Engineer: The surface this nanobody covers combines hydrophobic side chains, exposed loop backbone and scattered charges. It belongs to a UpxY family transcription antiterminator from Bacteroidales.

Target sequence: MKVESEVCKLNDSFVNGTNDGEAYPKRWVAALVQMNCEKKVAAKLDKMGIANYVPIQKEEHQWSDRKKKVDRIVIPMVVFVRLAQNEEDEFRKLSFILKFITYPGSKELATPIPDEQIEKLKFLLHNADAKVSIVENLKVGDKVRLVRGPMKGLEGELSQIEENKPIVSIRIDGLGYACVSVEKTNLEII

Starting nanobody: QVQLVESGGGVVQPGRSLRLSCAASGFKLDLYVMGWYRQAPGKQRELVASISSLNDTTNYADSVKGRFTISRDNSKNTMYLQMNSLKPEDTAVYYCARVEFRDRLSGGPYLYWGQGTQVTVSS

Folding the sequences together gives this model.
């Protein structure tokens, strides 16, 4: 039975708004799914009412005599999901979820990702005019703010300062850093 | 305190348009799956339109596809339903809702919803 049709049929009860003062706050965690199933899983999670995010960067590819925009999945096999800690066990029972990205040395404790890191990642992917990469190990230096250009307002950390194009990075707990090349003239050290 | 407040309902003639608003407080709208539901007298509440969290994908009931558009403005923490080409069959109380995952022992997804706004389409 497809989950989407059952959820739609089962949403026939009246449910009043309630206080959202649950004991366990919701936070983002990274769930591993099958390669190339990220968007399909995201759609299933939407139907189940599970907040999720699949980071994509839109790219223009030249096809024959026209341009086509395609979605590049920036972190293959990963769907971010927003769960309270006490919801993780039921979530793991879903057949299309392989496991969570966890703390080093743990098989059970999903690494929480601060909301602001996910928000920065979405902003970066939406506005960057260069390819964004995820790098697991990165040495970062000064804190910077972009004061000009399409990513104006982004705060991050500077790396590889000695190249022609410095790299600005934002931390994503449990995964590493999202990185993009920027023009040096768009940066301000803070 | 989570609150959802619908507005923009009213009485309109067939073929006209209305725009519903849902102001959210106590949470960020784009961190949740959100939806518009409606309930006509004597009928069950049904999904009209939904919008994903950060992916911004939308879903519509077949009866409203092409006529209704769900959107949101994160700077105002407000969700909208643009309803064009209204028909008498669209007459209902419209509710915005935050859709929550609950475990299977709880009987399925959980909805946080407001008081609703009446839409009446009549000649």
């Amino acid at each position: 039975m497809k989950v989407e049709s059952e959820v739609c049929k089962l949403n026939d009860s009246f449910v009043n708004g309630t206080n959202d003062g649950e004991a366990y706050p919701k936070r983002w965690v990274a769930a591993l799914v099958q390669m190339n199933c990220e968007k399909k899983v995201a759609a299933k999670l939407d139907k189940m009412g599970i907040a999720n995010y699949v980071p994509i960067q839109k790219e223009e590819h030249q096809w024959s005599d026209r341009k086509k925009k395609v979605d590049r999945i920036v972190i293959p096999m990963v769907v971010f999901v927003r769960l309270a800690q006490n919801e993780e066990d039921e979530f793991r029972k879903l057949s299309f979820i392989l496991k969570f990205i966890t703390y080093p040395g743990s098989k059970e404790l999903a690494t929480p990702i601060p909301d602001e890191q996910i928000e920065k990642l979405k902003f970066l992917l939406h506005n960057a005019d260069a390819k964004v990469s995820i790098v697991e190990n990165l040495k970062v230096g000064d804190k910077v703010r972009l004061v000009r250009g399409p990513m104006k307002g982004l705060e991050g950390e500077l790396s590889q300062i000695e190249e022609n194009k410095p790299i600005v990075s934002i931390r994503i707990d449990g995964l590493g850093y999202a990185c993009v090349s920027v023009e040096k003239t768009n940066l301000e050290i803070i | 305190q989570v609150q959802l407040v619908e507005s923009g309902g009213g009485v309109v003639q067939p073929g006209r348009s209305l725009r519903l608003s849902c102001a959210a407080s106590g949470f960020k709208l784009d961190l949740y799956v959100m939806g518009w539901y409606r309930q006509a007298p004597g009928k069950q509440r049904e999904l009209v339109a939904s919008i994903s969290s950060l992916n911004d994908t939308t879903n519509y009931a077949d009866s409203v596809k092409g006529r209704f558009t769900i959107s949101r403005d994160n700077s105002k923490n407000t969700m909208y339903l643009q309803m064009n080409s209204l028909k008498p069959e669209d007459t209902a109380v419209y509710y915005c809702a935050r859709v929550e995952f609950r475990d299977r022992l709880s009987g399925g997804p959980y909805l946080y919803w407001g008081q609703g706004t009446q839409v009446t389409v009549s000649s």

How is each substitution judged?

Analyst: Each round compares a variant with the incumbent, the best design so far. All structures and outcomes are computed predictions, not experimental measurements.

Engineer: What does K28Y do in CDR1?

Analyst: Predicted binding is sharply reduced. Binder K28 forms a salt bridge with target E119, and the tyrosine variant has no reliable placement. Losing the positive charge is a plausible cause, as is the added bulk.

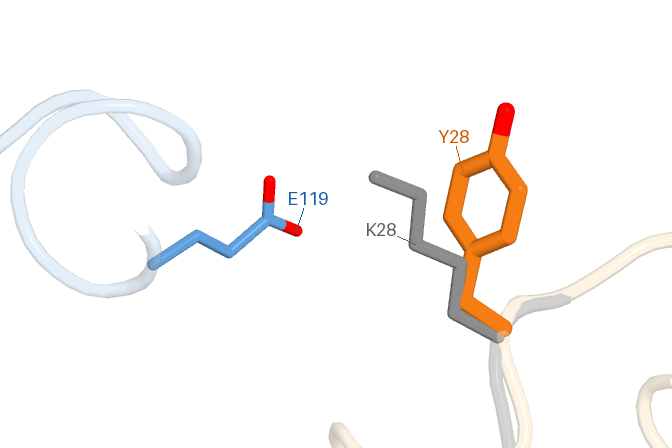
K28Y on the incumbent's pose near target E119, with the old side chain gray, the new one orange and target residues blue. Throughout, dashed lines are the polar contacts of just the one model drawn; only those that persist from model to model count as bonds in the text.

Engineer: And Y110F, in CDR3?

Analyst: Predicted binding is essentially unchanged, so tyrosine stays. It rests against target V15, while phenylalanine meets target N19. The hydroxyl appears dispensable.

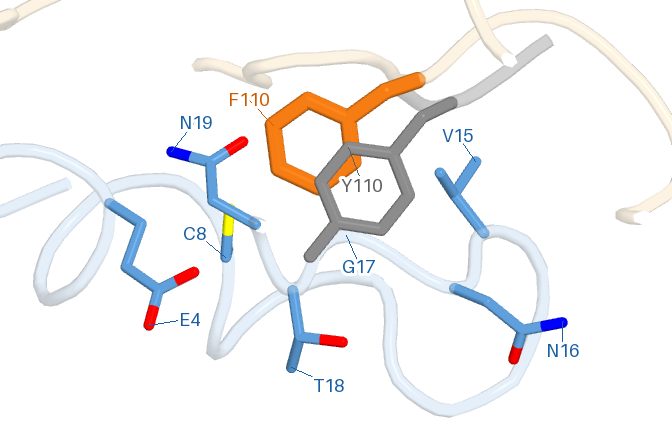
Y110F with target V15, N19 and their neighbors.

Engineer: How does F101P fare in the same loop?

Analyst: It greatly reduces predicted binding. Binder F101 lies against target I50 and E87, whereas proline yields no dependable complex. It both removes the aromatic ring and constrains the backbone, and either could matter.

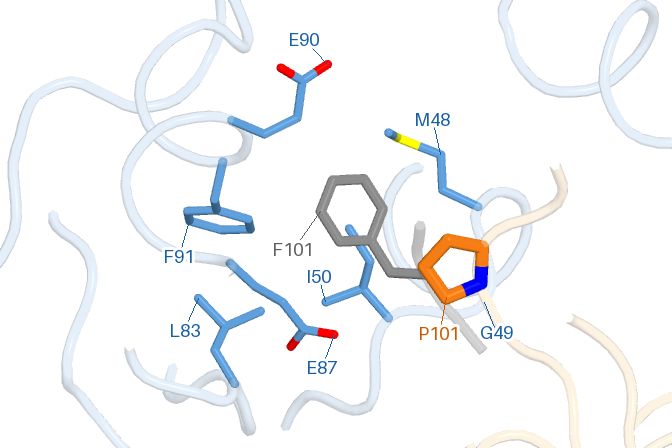
F101P on the incumbent's pose, near target I50 and E87.

Engineer: What about F101L?

Analyst: Again predicted binding is strongly reduced, and the docking is uncertain. Leucine is hydrophobic too, so the patch around target I50 seems to need the ring's size or flat shape.

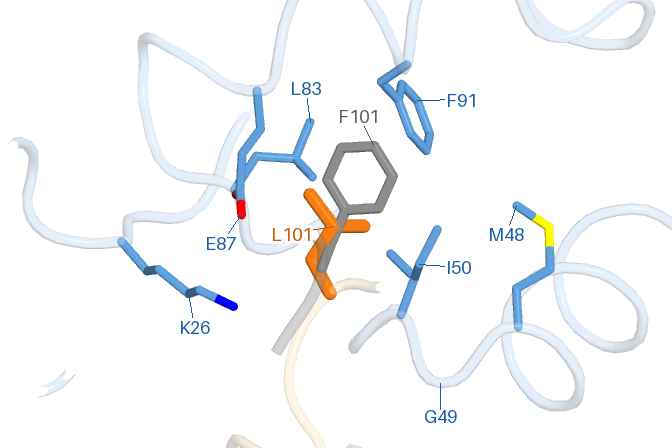
F101L with target I50, L83 and E87.

Engineer: What happens with L54W in CDR2?

Analyst: Predicted binding is much reduced. Binder L54 nestles among target W28, Y53 and K122, and its backbone hydrogen-bonds to that lysine. The variant cannot be placed with confidence, perhaps because tryptophan is too large for the space.

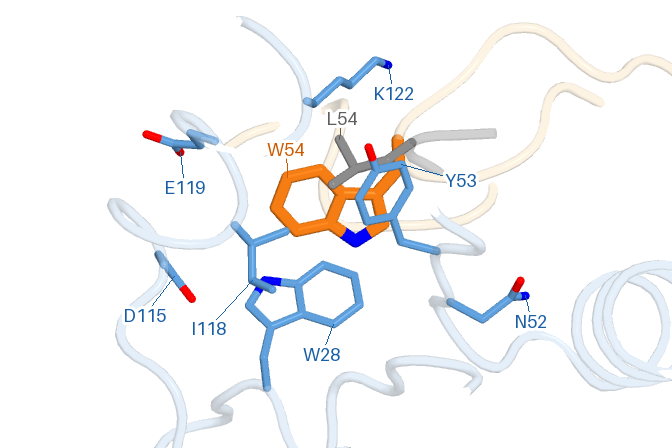
L54W on the incumbent's pose, among target W28, Y53 and K122.

Engineer: And D56Q, two positions along?

Analyst: The result is a large reduction in predicted binding. Binder D56 forms a salt bridge with target K122, which neutral glutamine cannot do. With no trustworthy structure for the variant, that explanation is tentative.

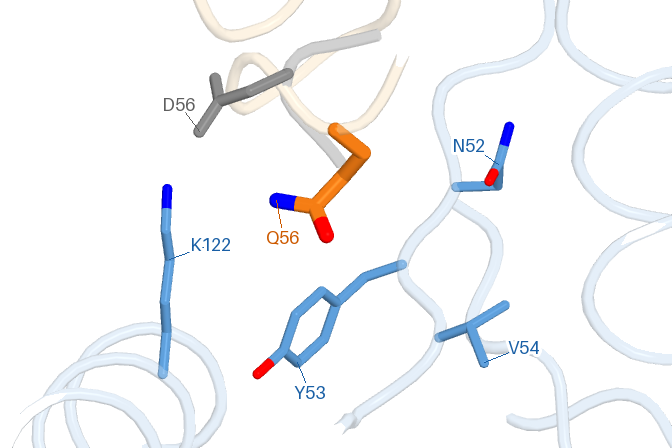
D56Q with target N52, Y53, V54 and K122.

Engineer: What does V33F do in CDR1?

Analyst: Predicted binding is severely reduced, with no convincing placement. Binder V33 sits against target G49. Glycine lets a partner come close to the backbone, which may leave too little room for a phenyl ring.

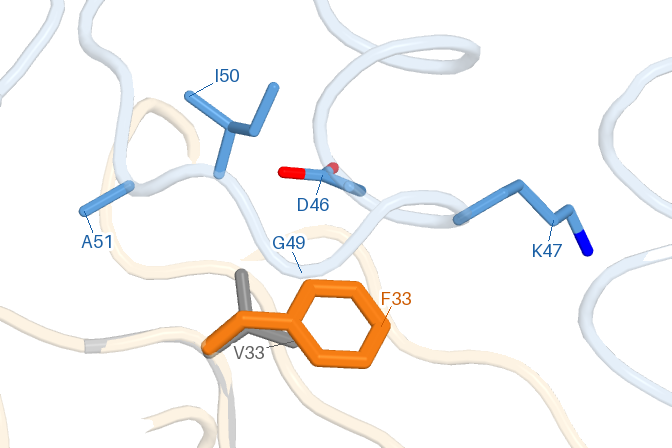
V33F on the incumbent's pose, near target D46 and G49.

Engineer: How about F101G in CDR3?

Analyst: This heavily reduces predicted binding and leaves the complex uncertain. Glycine has no side chain to set against target I50 and E87. All three replacements point to a need for the ring.

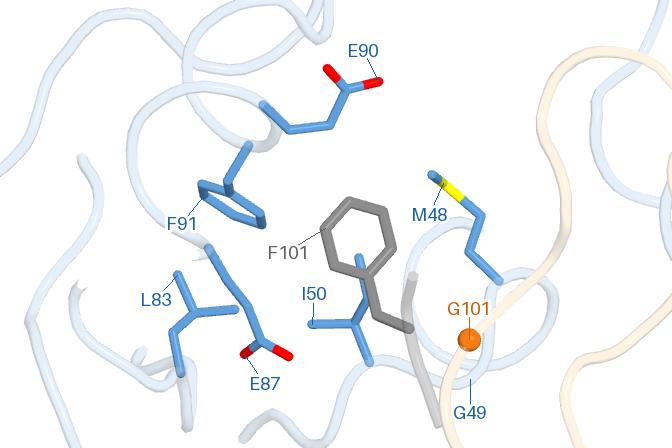
F101G on the incumbent's pose, near target I50 and E87.

Engineer: What comes of Y110K?

Analyst: Predicted binding is greatly improved, and this becomes the incumbent. Tyrosine touched target V15, but lysine has no stable partner. Elsewhere, binder R104 gains contact with target K93, and binder R72 no longer lies near the like-charged target K122. However, binder D103 approaches the like-charged target E90, and binder F101 loses target E87. These mixed changes do not explain so large a gain.

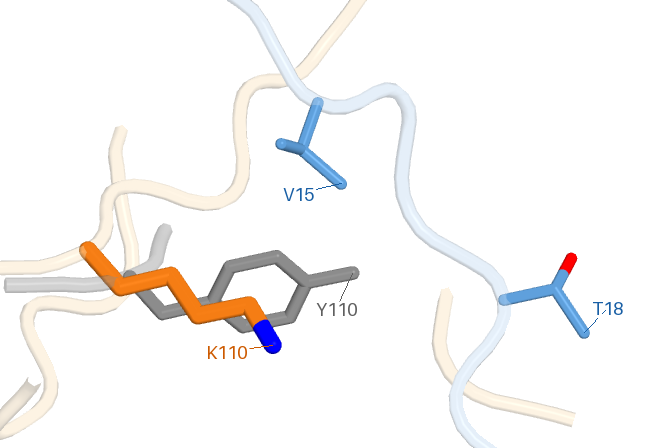
Y110K with target V15 and T18.

Engineer: With K110 carried forward, what does R102G do in CDR3?

Analyst: It reduces predicted binding. Binder R102 only grazes target S13, and glycine makes no lasting contact. Next door, binder F101 trades target M48 for E87, and binder D103 moves off target E90. The cost may therefore be indirect, through the loop's shape.

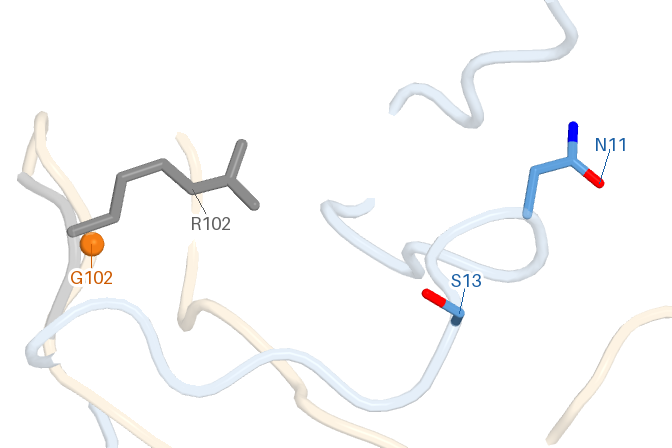
R102G with target N11 and S13.

Engineer: And V99R, near the start of CDR3?

Analyst: Predicted binding is improved, so R99 joins the incumbent. Arginine keeps valine's contact with target G49 and adds a hydrogen bond to the backbone of target D46. A long donor side chain probably suits this exposed backbone. The binder also shifts: its F101 meets target E87 and its P109 meets target M48, while its R104 loses a backbone hydrogen bond to target E90.

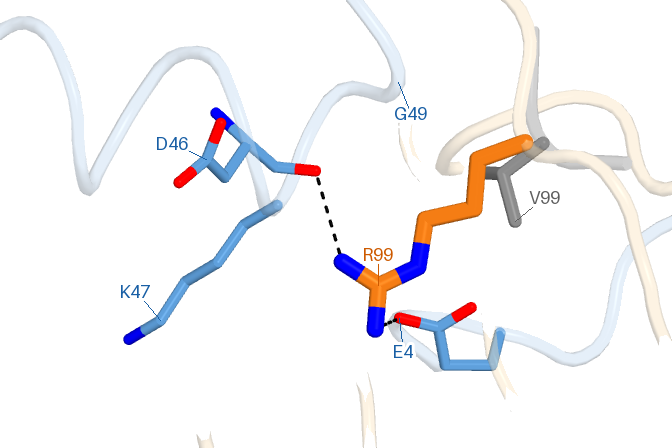
V99R with target D46, K47 and G49.

Engineer: How does L31Y fare in CDR1?

Analyst: Predicted binding is about the same, and leucine stays. Binder L31 touches target R82. In a shifted pose, tyrosine also reaches target W28 and D115 and hydrogen-bonds to target E119. The extra contacts bring no evident benefit, possibly because burying polar groups costs them their contact with water.

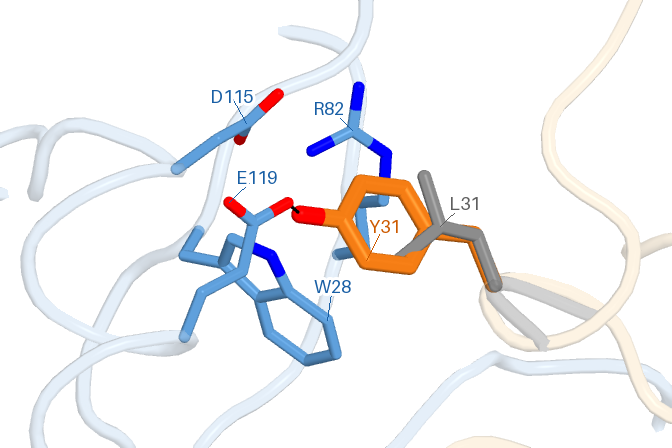
L31Y with target W28, R82, D115 and E119.

Engineer: What about L54I in CDR2?

Analyst: Here predicted binding is reduced. The binder moves, yet isoleucine keeps the contacts with target W28, Y53 and K122, including the backbone hydrogen bond. Contacts alone do not account for the loss. Taken with L54W, it suggests a site sensitive to branching as well as size.

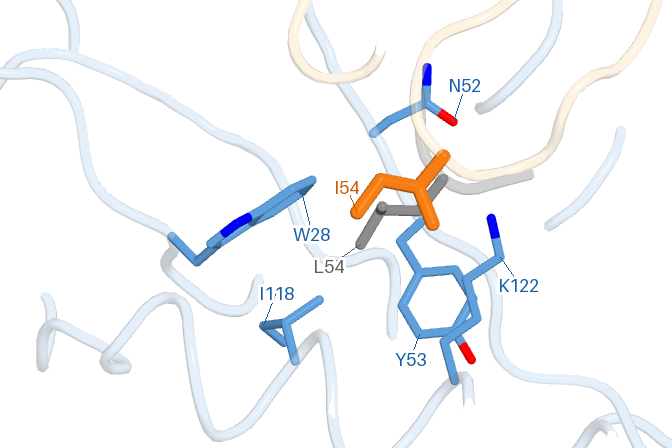
L54I with target W28, Y53 and K122.

Engineer: What does D103G do in CDR3?

Analyst: It improves predicted binding and is carried forward. The aspartate only brushes target E90, and glycine lightly touches target E87 and E90. As the pose adjusts, binder F101 exchanges target E90 for L83. Removing a negative charge beside two glutamates may help, as may glycine's flexibility, but this round cannot separate the two.

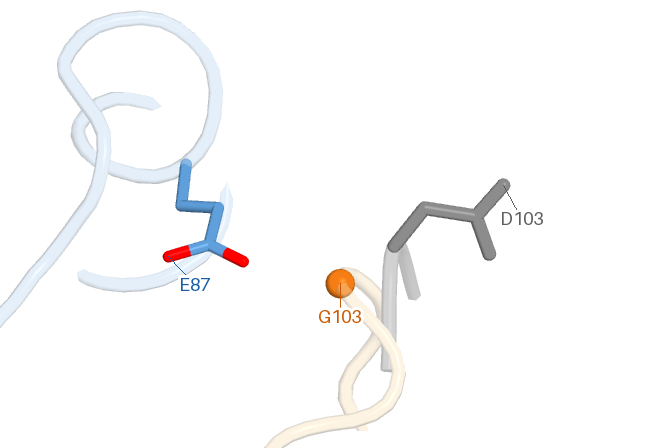
D103G with target E87.

Engineer: And R102S beside it?

Analyst: Predicted binding is effectively unchanged, so arginine remains. It now skims target V7, while serine finds no steady partner in a shifted pose. Arginine thus seems inessential here, and the earlier loss may reflect glycine itself or the different incumbent.

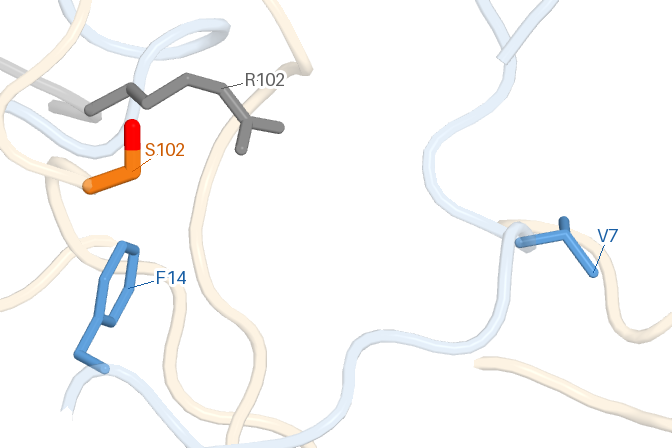
R102S with target V7 and F14.

Engineer: What happens with D56R in CDR2?

Analyst: It leaves predicted binding about level, and aspartate stays. The pose shifts, the salt bridge to target K122 gives way to a glancing contact, and binder L54 loses its backbone hydrogen bond to that lysine. This incumbent apparently does without the bridge, so lost charge alone is a doubtful explanation for D56Q in the starting design.

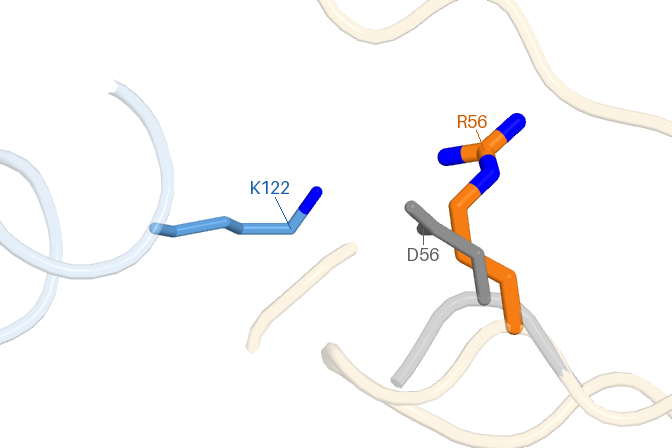
D56R with target K122.

Engineer: How about E100R in CDR3?

Analyst: Predicted binding is much the same, so the incumbent stands. Binder E100 forms a salt bridge with target K26, while arginine pairs with target E22 as the binder moves. One ion pair plausibly compensates for the other.

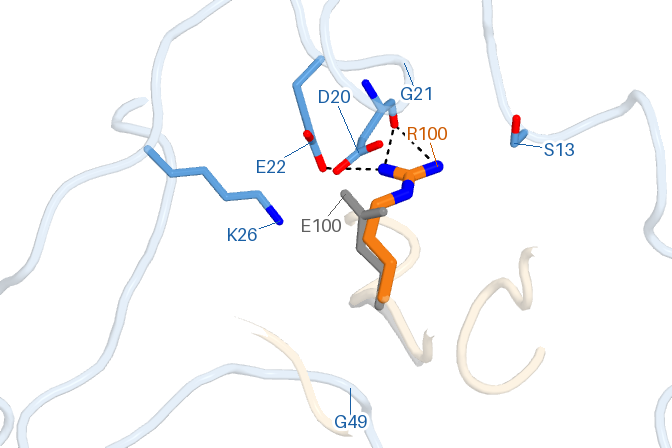
E100R with target E22 and K26.

Engineer: What does the reversal K110Y do?

Analyst: Predicted binding is practically unchanged, and lysine is kept. It has only a faint contact with target N16, and tyrosine has no persistent one. In the shifted pose, binder F101 gains a backbone hydrogen bond to target K26, and binder L105 loses target K93. Lysine's earlier advantage seems to depend on the rest of CDR3, which has since changed.

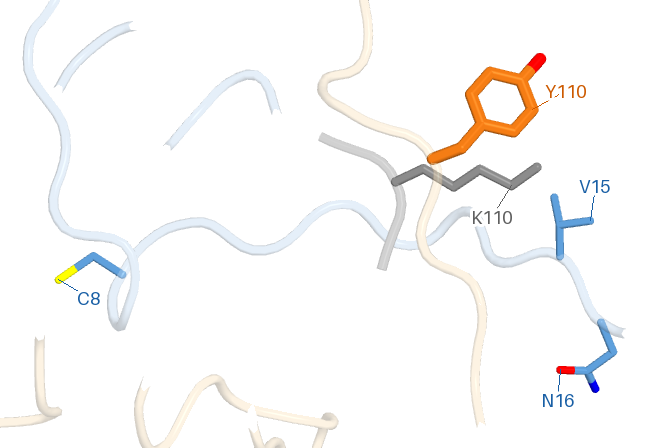
K110Y with target C8, V15 and N16.

Engineer: Which design comes out best overall?

Analyst: V99R/D103G/Y110K, with a confidently modelled interface and greatly improved predicted binding over the start.

Its sequence: QVQLVESGGGVVQPGRSLRLSCAASGFKLDLYVMGWYRQAPGKQRELVASISSLNDTTNYADSVKGRFTISRDNSKNTMYLQMNSLKPEDTAVYYCARREFRGRLSGGPKLYWGQGTQVTVSS

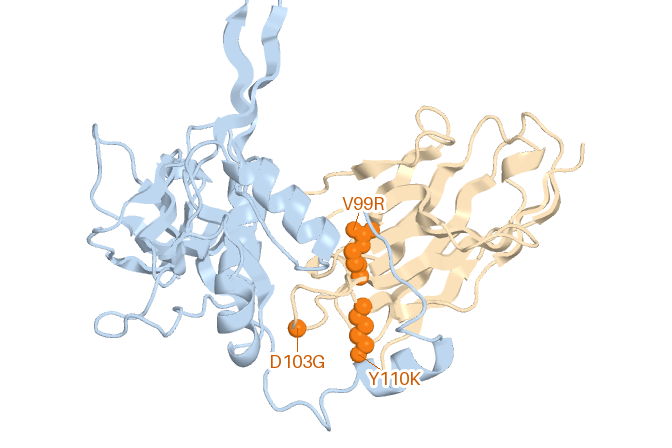
The whole complex, with the target pale blue, the binder pale orange and V99R/D103G/Y110K as orange spheres.

Engineer: So what does this target want from a binder?

Analyst: The predictions favor phenylalanine at binder position 101, against target I50, L83 and E87, and leucine at 54, among target W28, Y53 and K122. In CDR1 they favor lysine at 28, opposite target E119, and a compact valine at 33. In CDR3 they prefer arginine at 99, reaching the backbone of target D46, and glycine over aspartate at 103, beside the target's glutamates.

Binder K110 and D56 are reasonable to keep, though their value depends on the surrounding design, while positions 31 and 100 tolerate the alternatives tried. The predictions argue against large aromatics at binder positions 28, 33 and 54, isoleucine at 54, glycine at 102, and giving up the aromatic ring at 101.